# Meeting Charge and Grease on a Cupin Surface: A Nanobody Case Study

The target is a cupin domain-containing protein from Pseudomonadota. The site poses a mixed chemical problem. Acidic residues (Asp31, Glu32, Asp117) lie among greasy ones (Phe5, Leu115, Leu118) and several prolines, with a basic residue, Arg13, also in reach. A binder must satisfy charge without giving up hydrophobic contact, and much of the surface it meets is loop.

Every structure and every outcome described here is computed, not measured in a laboratory, so real binding remains unknown.

The binder is a nanobody, a single antibody domain that reaches its target mainly through three loops, CDR1 to CDR3. Residues are numbered sequentially along each chain, not by an antibody scheme. Each mutant is compared with the parent, meaning the best design so far.

Target sequence: MHRVFSVGDQPWRNLRDLPGARGYEYKTISDESYTTAFNSELVRLQPGDHSVPHIEPWNHLLYFLSGSGEVTVEDRSWAVAEGTVCLVKAGERHSLRNPGPGDMVVFVVYDPPRLRDL

Starting design, the first parent: QVQLVETGGGLVQAGGSLRLSCVASGGTSRIRRVGWFRQAPGKERDFVAGIILGYDRTYYQDSVKGRFTISRDNAKNTVYLQMNSLKPEDTAVYYCKAVLSSSTVPGYYESVWGRGTLVTVSS

Here is the predicted structure of the unmutated complex.
């Protein structure tokens, strides 16, 4: 386990788990070497990126670190910006959109863990 | 450097069983996750099952749940795939993949693949 590190030293990696999504990237912040209860990531959406509305078996805690855009949960949408928190329960349909002009960067906690490299 | 060798493939009739083994050698302490993948002729390599070695959490493709079981033996540096109730559509080359943590880049992972073992399920 790397105990102390800078996210600036990590490369962004492409998300392959979202059909139809483009430009989504992530960095692993915590994984099973720290805890088995949850995992965490940074996620980046470039200008014009969006996800297709989808349902997942894990809770998402989304903390928007920079940029602005829109989150949709079920039938309602909210504007999001730096400092915004969005809580998505497992089973809720949701999506993100970054109309630009800059990158949207989100800290995400998944509970139970969502591990991308299997 | 980590190396993976798959064994246990072969010809089996539908409804039968096989157990695949993935034996790891060289630098095995860096292995965090092991997965089984399969590739049928003319198709892309697809995920089958995976295990996180630290606490034995397992993951399965929906089409194999209840039929396939991934397990490990740490003393032998071996991960198994028990395949029961085999169907002709399970015919493929099965590959073992190891996910290694980087010693230098936090949160970065490297992958190592085995050479594969052929499983043929006849009707």
């Amino acid at each position: 386990m790397h105990r102390v590190f800078s996210v600036g030293d990590q490369p962004w990696r492409n998300l392959r788990d979202l059909p139809g999504a483009r430009g989504y990237e992530y960095k692993t912040i915590s994984d099973e070497s720290y805890t088995t209860a949850f995992n965490s990531e940074l996620v980046r959406l470039q200008p014009g990126d969006h996800s297709v509305p989808h349902i997942e078996p894990w809770n998402h805690l989304l903390y928007f670190l920079s940029g602005s855009g829109e989150v949709t949960v079920e039938d309602r949408s909210w504007a999001v910006a730096e400092g915004t928190v969005c809580l998505v329960k497992a089973g809720e349909r949701h999506s993100l959109r970054n109309p630009g002009p800059g990158d949207m960067v989100v800290f995400v906690v998944y509970d139970p863990p969502r591990l991308r490299d299997l | 450097q980590v190396q993976l060798v798959e064994t246990g493939g072969g010809l089996v009739q539908a409804g039968g069983s096989l157990r695949l083994s993935c034996v790891a050698s060289g630098g095995t302490s860096r292995i965090r996750r092991v997965g089984w993948f399969r590739q049928a002729p003319g198709k892309e390599r697809d995920f089958v099952a995976g295990i996180i070695l630290g606490y034995d959490r397992t993951y399965y493709q929906d089409s194999v749940k209840g039929r396939f079981t991934i397990s490990r033996d740490n003393a032998k540096n071996t991960v198994y795939l028990q395949m029961n109730s085999l169907k002709p559509e399970d015919t493929a080359v099965y590959y073992c993949k190891a996910v290694l943590s980087s010693s230098t880049v936090p949160g970065y992972y490297e992958s190592v693949w085995g050479r594969g073992t052929l499983v043929t399920v006849s009707s």

## 1. Ser102Arg + Pro106Val

Both changes fall in CDR3, and together they leave predicted affinity about where it was. In the parent, Ser102 only grazes target His2, and Arg102 finds no lasting partner either. Pro106 rests against His2 and Phe5, while its backbone hydrogen-bonds to Gln10. Val106 keeps that backbone bond and the Phe5 contact, but trades His2 for Ser30 and Asp31. Nearby, Thr104 and Val105 gain contacts, while binder Arg33 loses its hydrogen bond to the backbone of Asp117. These gains and losses may simply offset. The parent stays unchanged.

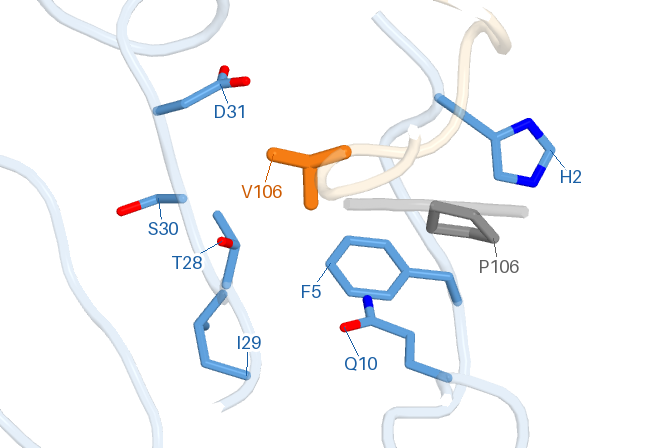
Close-up of Pro106Val with target residues His2, Phe5, Gln10, Thr28, Ile29, Ser30 and Asp31; the old side chain is gray, the new one orange and the target blue. These views use one predicted model apiece and draw its polar contacts as dashes; the text goes by what most predictions agree on, which may be fewer bonds.

## 2. Val99Ile

This CDR3 change has essentially no predicted effect. Val99 touches target Asp117, and Ile99 does the same. Elsewhere, Tyr55 gains a hydrogen bond to the backbone of Glu32 and Tyr108 reaches Arg13, but Arg33 and Lys97 lose their hydrogen bonds to the backbones of Asp117 and Leu118. Isoleucine is only slightly larger than valine and equally nonpolar, which probably explains why the contact survives. The parent is kept.

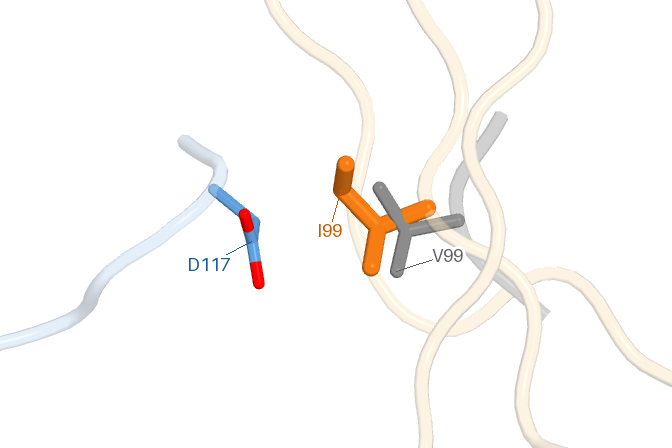
Close-up of Val99Ile beside target residue Asp117.

## 3. Arg33Gln + Ile52Met

With one change in CDR1 and one in CDR2, the modelled interface deteriorates. In the parent, Arg33 forms a salt bridge with target Glu32, lies against Leu115 and hydrogen-bonds to the backbone of Asp117. Ile52 touches Glu32 and Leu115. The mutant's placement is too uncertain for its new contacts to be read. Glutamine is uncharged and cannot replace the salt bridge, a likely part of the loss, but the pair does not show how much each change contributes. Neither is carried forward.

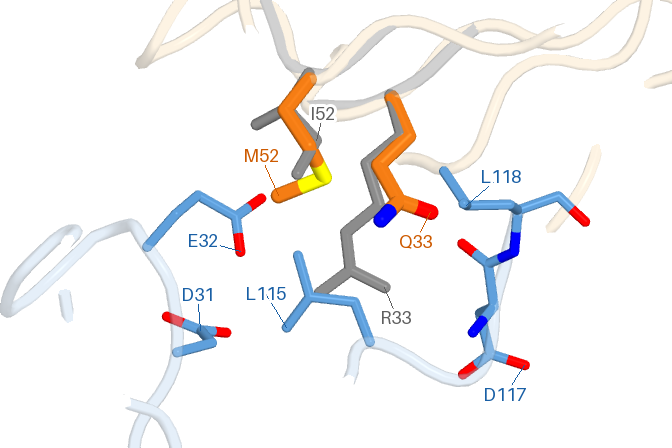
Close-up of Arg33Gln and Ile52Met, the mutant laid onto the earlier design's pose, with target residues Asp31, Glu32, Leu115, Asp117 and Leu118.

## 4. Arg33His

Here Arg33 changes alone, and the mutant is predicted to diminish binding severely. The parent's arginine combines the salt bridge to target Glu32, contact with Leu115 and the hydrogen bond to the backbone of Asp117. No dependable pose emerges for His33, so its own contacts stay unknown. Histidine is shorter than arginine and mostly uncharged at neutral pH, so it is probably a poor stand-in beside these acidic residues. Arg33 remains in the parent.

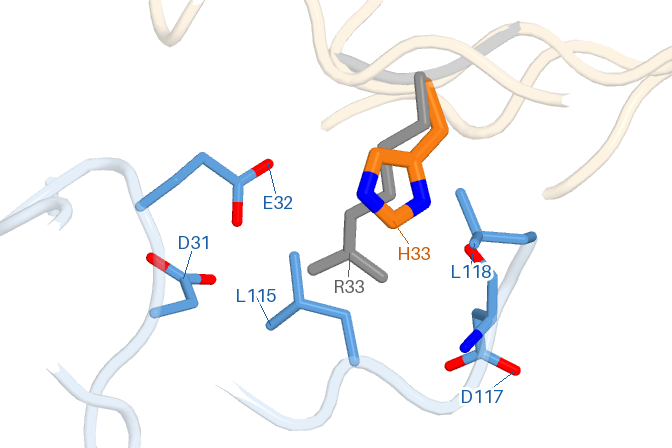
Close-up of Arg33His, laid onto the earlier design's pose, with target residues Asp31, Glu32, Leu115, Asp117 and Leu118.

## 5. Arg32Leu

Changing the neighboring CDR1 residue leaves the modelled interaction about as strong as before. The binder's Arg32 makes only marginal contact with the target's Glu32, whereas Leu32 rests against it. Tyr55 also picks up Pro113, and Tyr108 picks up Arg13. Since Arg32 forms no salt bridge in the parent, removing its charge may cost little. The parent goes on with Arg32.

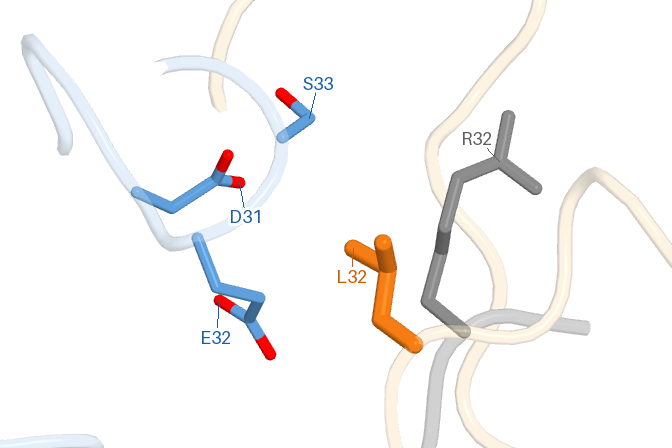
Close-up of Arg32Leu with target residues Asp31, Glu32 and Ser33.

## 6. Ile52Ser + Arg57Pro

For this pair of CDR2 changes, the predicted effect is negative. Ile52 touches target Glu32 and Leu115 in the parent, and Arg57 lies at the edge of Thr36, Pro112 and Pro113. The model gives no trustworthy position for the mutant, so nothing can be said of new contacts. Serine is small and polar, and so likely a weaker partner for Leu115 than isoleucine, though the proline may be equally to blame. Both changes are dropped.

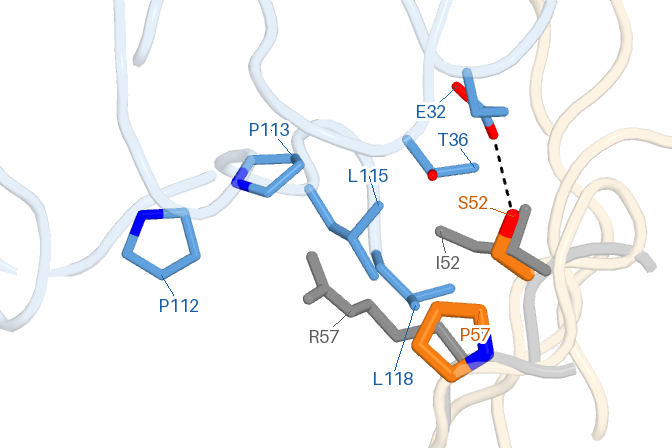
Close-up of Ile52Ser and Arg57Pro with target residues Glu32, Thr36, Pro112, Pro113, Leu115 and Leu118.

## 7. Val99Pro + Ser102Gly

Predicted affinity is lower with these two CDR3 changes. The parent's Val99 sits against target Asp117, while Ser102 has only slight contact with His2. Neither replacement can be placed with confidence. Proline stiffens a backbone and glycine loosens it, so the loop may no longer hold its shape, but the two effects cannot be separated here. The parent keeps Val99 and Ser102.

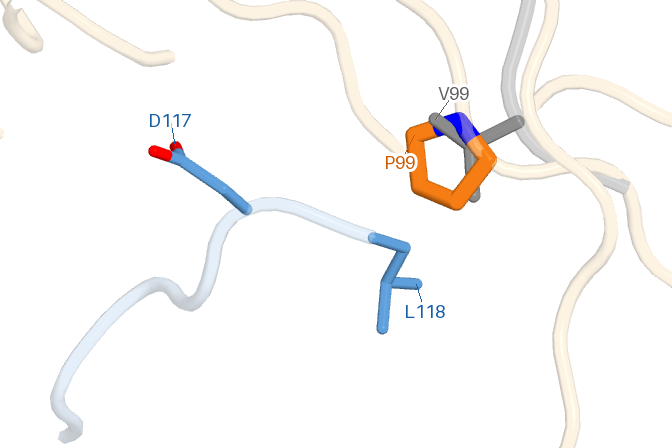
Close-up of Val99Pro with target residues Asp117 and Leu118.

## 8. Tyr109Phe

Removing one hydroxyl group from CDR3 leaves predicted binding nearly unchanged. Tyr109 hydrogen-bonds to target Asp31; Phe109 cannot, but its ring still rests against the same residue. In CDR2, Tyr55 and Arg57 gain hydrogen bonds to the backbones of Glu32 and Thr36, which may help cover the loss. The parent retains Tyr109.

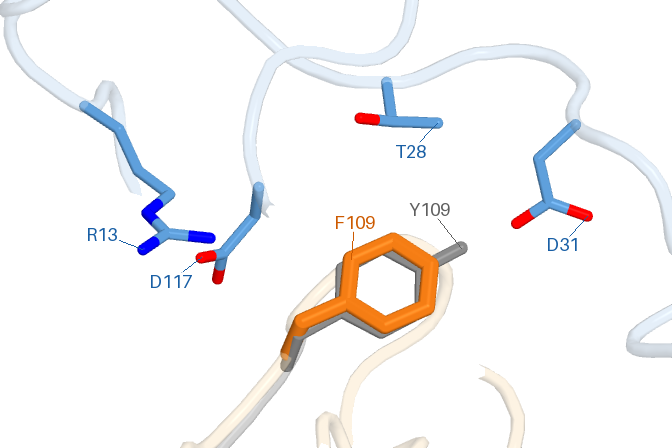
Close-up of Tyr109Phe with target residues Arg13, Thr28, Asp31 and Asp117.

## 9. Arg32Lys + Gly107Leu

Combining a CDR1 change with a CDR3 change is predicted to boost binding, and this mutant becomes the new parent. Arg32 and Gly107 both start with only marginal contacts, the first to target Glu32, the second to Gln10 and Thr28. Lys32 forms a salt bridge with Asp31, and Leu107 covers Phe5, Thr28, Ile29 and Asp31. Tyr55 and Tyr108 also gain contacts, to the backbone of Glu32 and to Arg13, while Lys97 loses its hydrogen bond to the backbone of Leu118. Added charge pairing and added nonpolar surface are both plausible reasons, and the pair does not divide the credit. Lys32 and Leu107 are carried forward together.

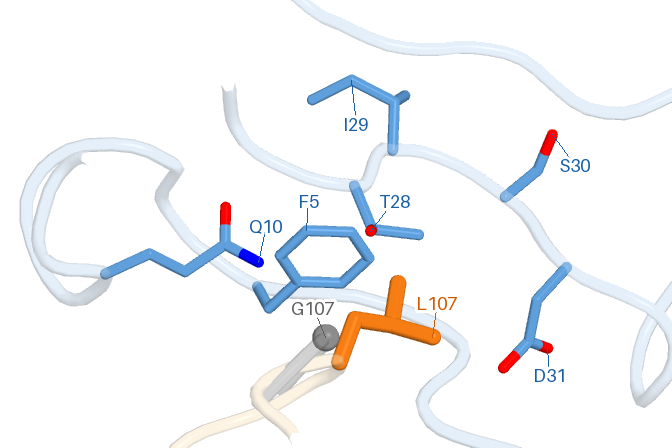
Close-up of Gly107Leu with target residues Phe5, Gln10, Thr28, Ile29, Ser30 and Asp31.

## 10. Val105Ala + Tyr109Thr

Two side chains shrink in CDR3, yet predicted affinity hardly moves. Ala105 keeps Val105's contact with target Gln10. Tyr109 touches Thr28, hydrogen-bonds to Asp31 and makes a backbone hydrogen bond to Arg13. Thr109 keeps the backbone bond, and its side chain hydrogen-bonds to Arg13 and Asp117 instead. Binder Arg33 gains a salt bridge with Asp31, while Leu107 lets go of that residue. Threonine's hydroxyl still offers polar contact, which may compensate for the lost ring. The parent does not change.

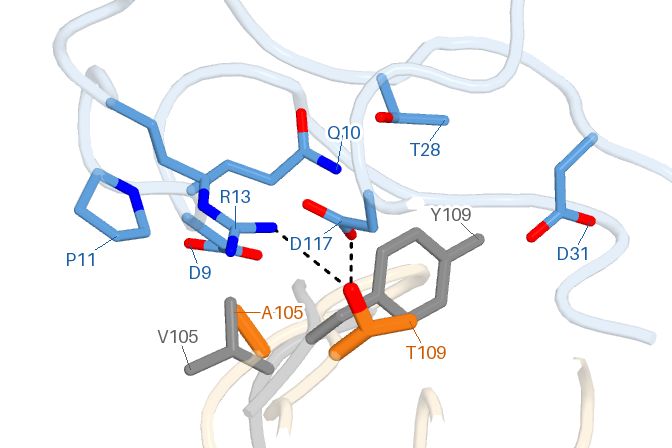
Close-up of Tyr109Thr and Val105Ala with target residues Asp9, Gln10, Pro11, Arg13, Thr28, Asp31 and Asp117.

## 11. Tyr108Asn

This single CDR3 change is predicted to be neutral. Tyr108 touches target Pro11 and Arg13; Asn108 keeps Pro11 but loses Arg13. Farther away, Lys32 gains a hydrogen bond to Ser33 and Tyr59 loses contact with Leu118. The ring at position 108 seems to add little that the rest of the interface cannot supply. Tyr108 stays in the parent.

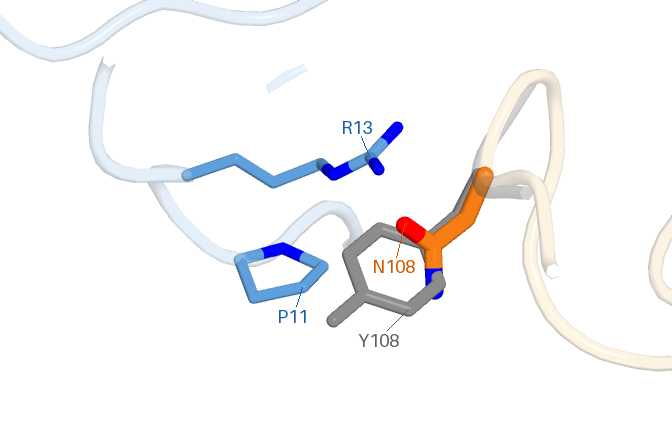
Close-up of Tyr108Asn with target residues Pro11 and Arg13.

## 12. Leu107Gly + Tyr108Asp

With these adjacent CDR3 changes, the modelled interaction gets weaker. Leu107 covers target Phe5, Thr28, Ile29 and Asp31, whereas Gly107 merely skims Arg13 and Thr28. Asp108 replaces tyrosine's contacts with Pro11 and Arg13 by a salt bridge to Arg13. Binder Arg33 gains contact with Glu32 and Leu115, Lys32 gains a hydrogen bond to Ser33, and Tyr55 loses its bond to the backbone of Glu32. The missing leucine surface is a likely cause, though the aspartate's share is not isolated. The parent keeps Leu107 and Tyr108.

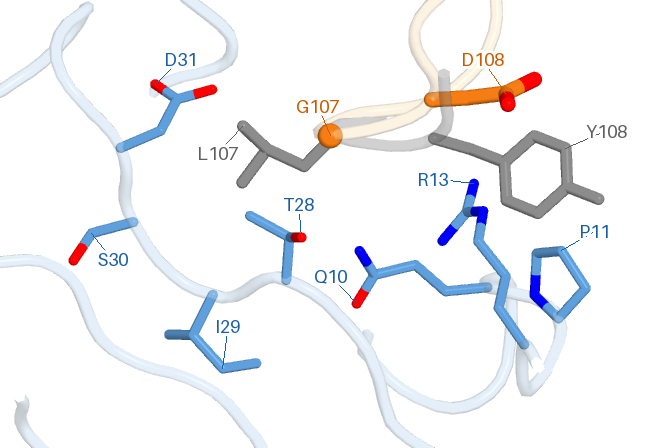
Close-up of Leu107Gly and Tyr108Asp with target residues Gln10, Pro11, Arg13, Thr28, Ile29, Ser30 and Asp31.

## 13. Tyr59Thr + Pro106Gly

Changing CDR2 and CDR3 together makes the modelled interface deteriorate sharply. In the parent, Tyr59 lies against target Leu115 and Leu118, while Pro106 contacts His2 and Phe5 and hydrogen-bonds through its backbone to Gln10. The mutant's pose is too unsure to show what replaces these. Both new side chains are smaller, so lost nonpolar contact is a reasonable suspicion, but the damage cannot be assigned to either one. Tyr59 and Pro106 remain.

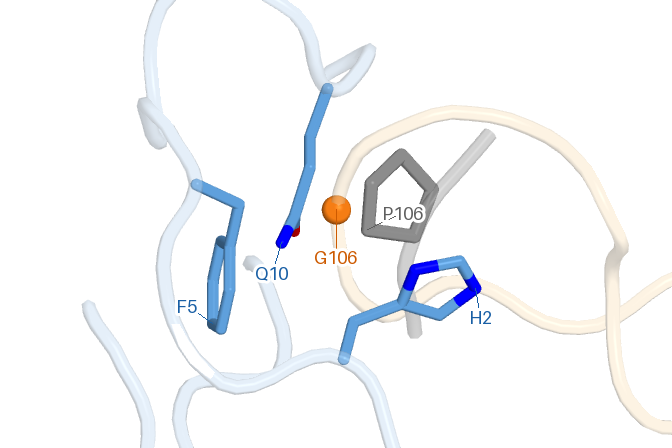
Close-up of Pro106Gly with target residues His2, Phe5 and Gln10.

## 14. Ile52Trp

For this lone CDR2 change, predicted affinity is much higher, and the mutant becomes the parent. Ile52 touches target Glu32 and Leu115. Trp52 keeps Leu115, adds Leu118 and hydrogen-bonds to the backbone of Arg116, giving up Glu32. Tyr55 gains a hydrogen bond to Asn39 and contacts with Pro113 and Leu115. In exchange, Arg33 loses its salt bridge with Glu32, and Tyr59 its contact with Leu118. Tryptophan joins a large aromatic surface to a polar N–H group, which probably suits a greasy patch with exposed backbone. Trp52 is carried forward with Lys32 and Leu107.

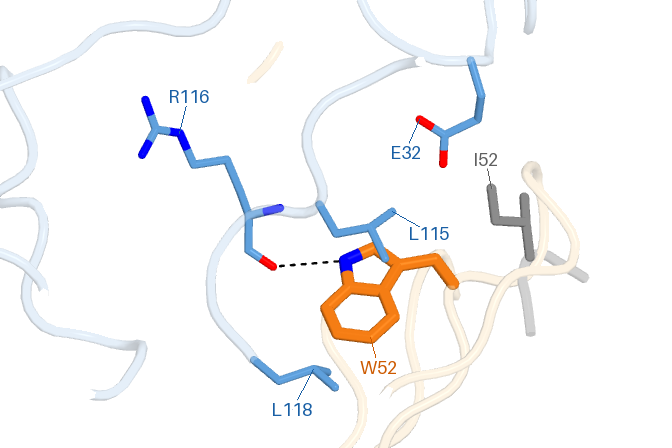
Close-up of Ile52Trp with target residues Glu32, Leu115, Arg116 and Leu118.

## 15. Tyr108Thr

Position 108 changes again, now beside Trp52, and the prediction barely shifts. Tyr108 contacts target Pro11 and Arg13, while Thr108 touches Gln10 instead. As with asparagine earlier, a small polar residue appears adequate here, perhaps because the neighboring contacts carry more of the load. The parent keeps its tyrosine.

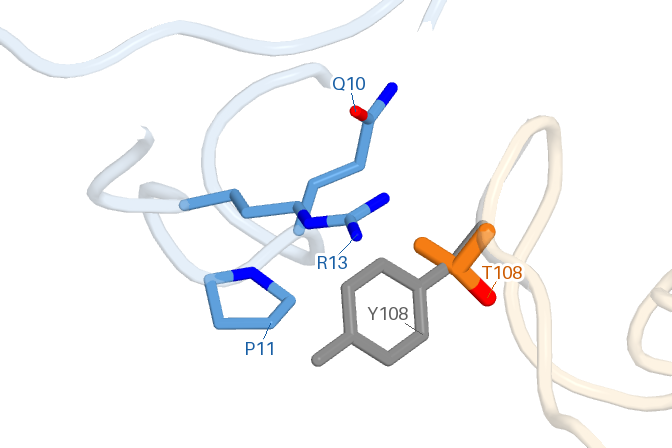
Close-up of Tyr108Thr with target residues Gln10, Pro11 and Arg13.

## 16. Arg33Leu

Replacing this CDR1 arginine with leucine is predicted to diminish binding greatly. In the current parent, Arg33 rests against target Leu118 and no longer shows a salt bridge. Leu33 cannot be placed reliably. The listed contacts do not explain so large a drop, since leucine could also meet a leucine; the loss of positive charge near acidic residues is one possible reason. Arg33 stays.

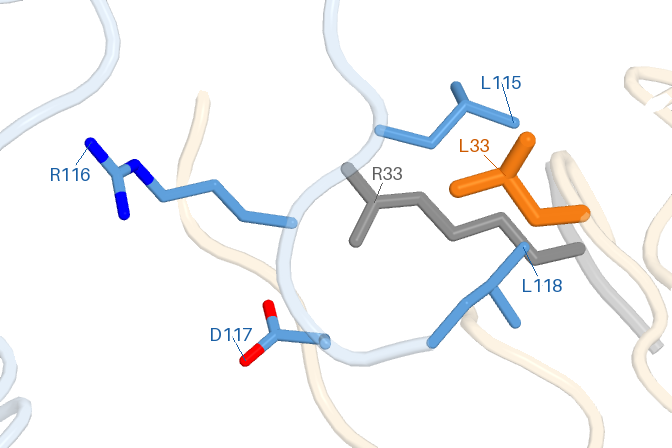
Close-up of Arg33Leu with target residues Leu115, Arg116, Asp117 and Leu118.

## 17. Val99Trp

In CDR3, this change leaves the modelled interaction far weaker. Val99 now lies against target Leu118, and no confident position is found for Trp99. Tryptophan is much bulkier than valine, so it may not fit the space, whereas the modest growth to isoleucine made no difference in the first parent. The parent keeps Val99.

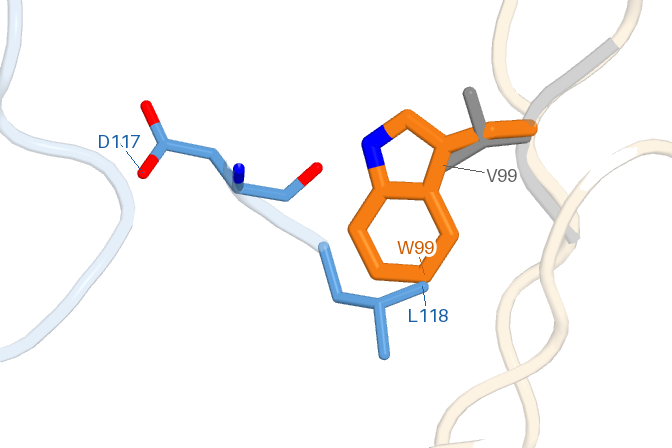
Close-up of Val99Trp, laid onto the earlier design's pose, with target residues Asp117 and Leu118.

The best design overall is therefore the mutant carrying Arg32Lys, Gly107Leu and Ile52Trp, with predicted affinity far above that of the starting design.

Final design: QVQLVETGGGLVQAGGSLRLSCVASGGTSRIKRVGWFRQAPGKERDFVAGIWLGYDRTYYQDSVKGRFTISRDNAKNTVYLQMNSLKPEDTAVYYCKAVLSSSTVPLYYESVWGRGTLVTVSS

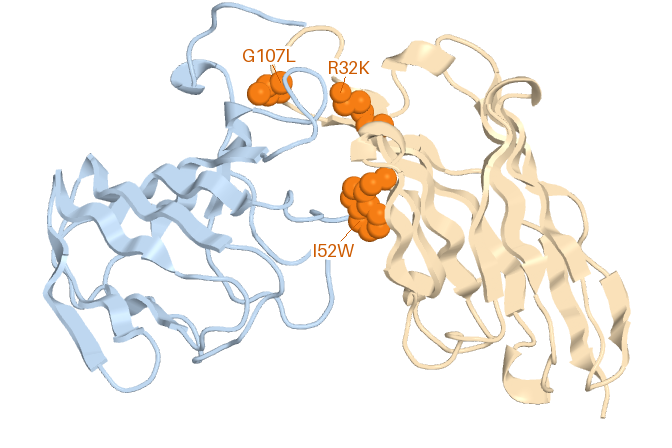
The whole final complex, with the target pale blue, the binder pale orange, and the side chains that differ from the start shown as orange spheres.

## What this target wants from a binder

The predictions favor a binder that pairs positive charge with Asp31 and Glu32 while laying nonpolar surface over Leu115, Leu118 and Phe5.

Position 52 gives the clearest lesson. A large aromatic side chain, tryptophan, is favored over isoleucine against Leu115 and Leu118. Serine and methionine appear only in weaker pairs, so their own effects are uncertain.

Position 33 favors arginine. Histidine and leucine each do much worse alone, and glutamine belongs to a losing pair. Its contacts shift between parents, so no single bond accounts for its value.

At position 32, lysine bridges to both Asp31 and Glu32 in the final model, and at 107, leucine covers Phe5 and the strand from Thr28 to Ser30. They arrived together, so their separate worth is unproven, although losing Leu107 alongside Tyr108Asp is unfavorable.

Position 99 favors a compact nonpolar residue: valine and isoleucine serve alike, tryptophan is best avoided, and proline is suspect. Positions 108 and 109 are more forgiving. Asparagine or threonine can replace Tyr108, and phenylalanine can replace Tyr109, with little predicted change.

Keeping Tyr59 and Pro106 is prudent, since changing both at once is costly, though valine at 106 is tolerated alongside Ser102Arg. Tyr55 and Lys97 contact the target in the final model, but with neither ever varied, their importance remains an open question.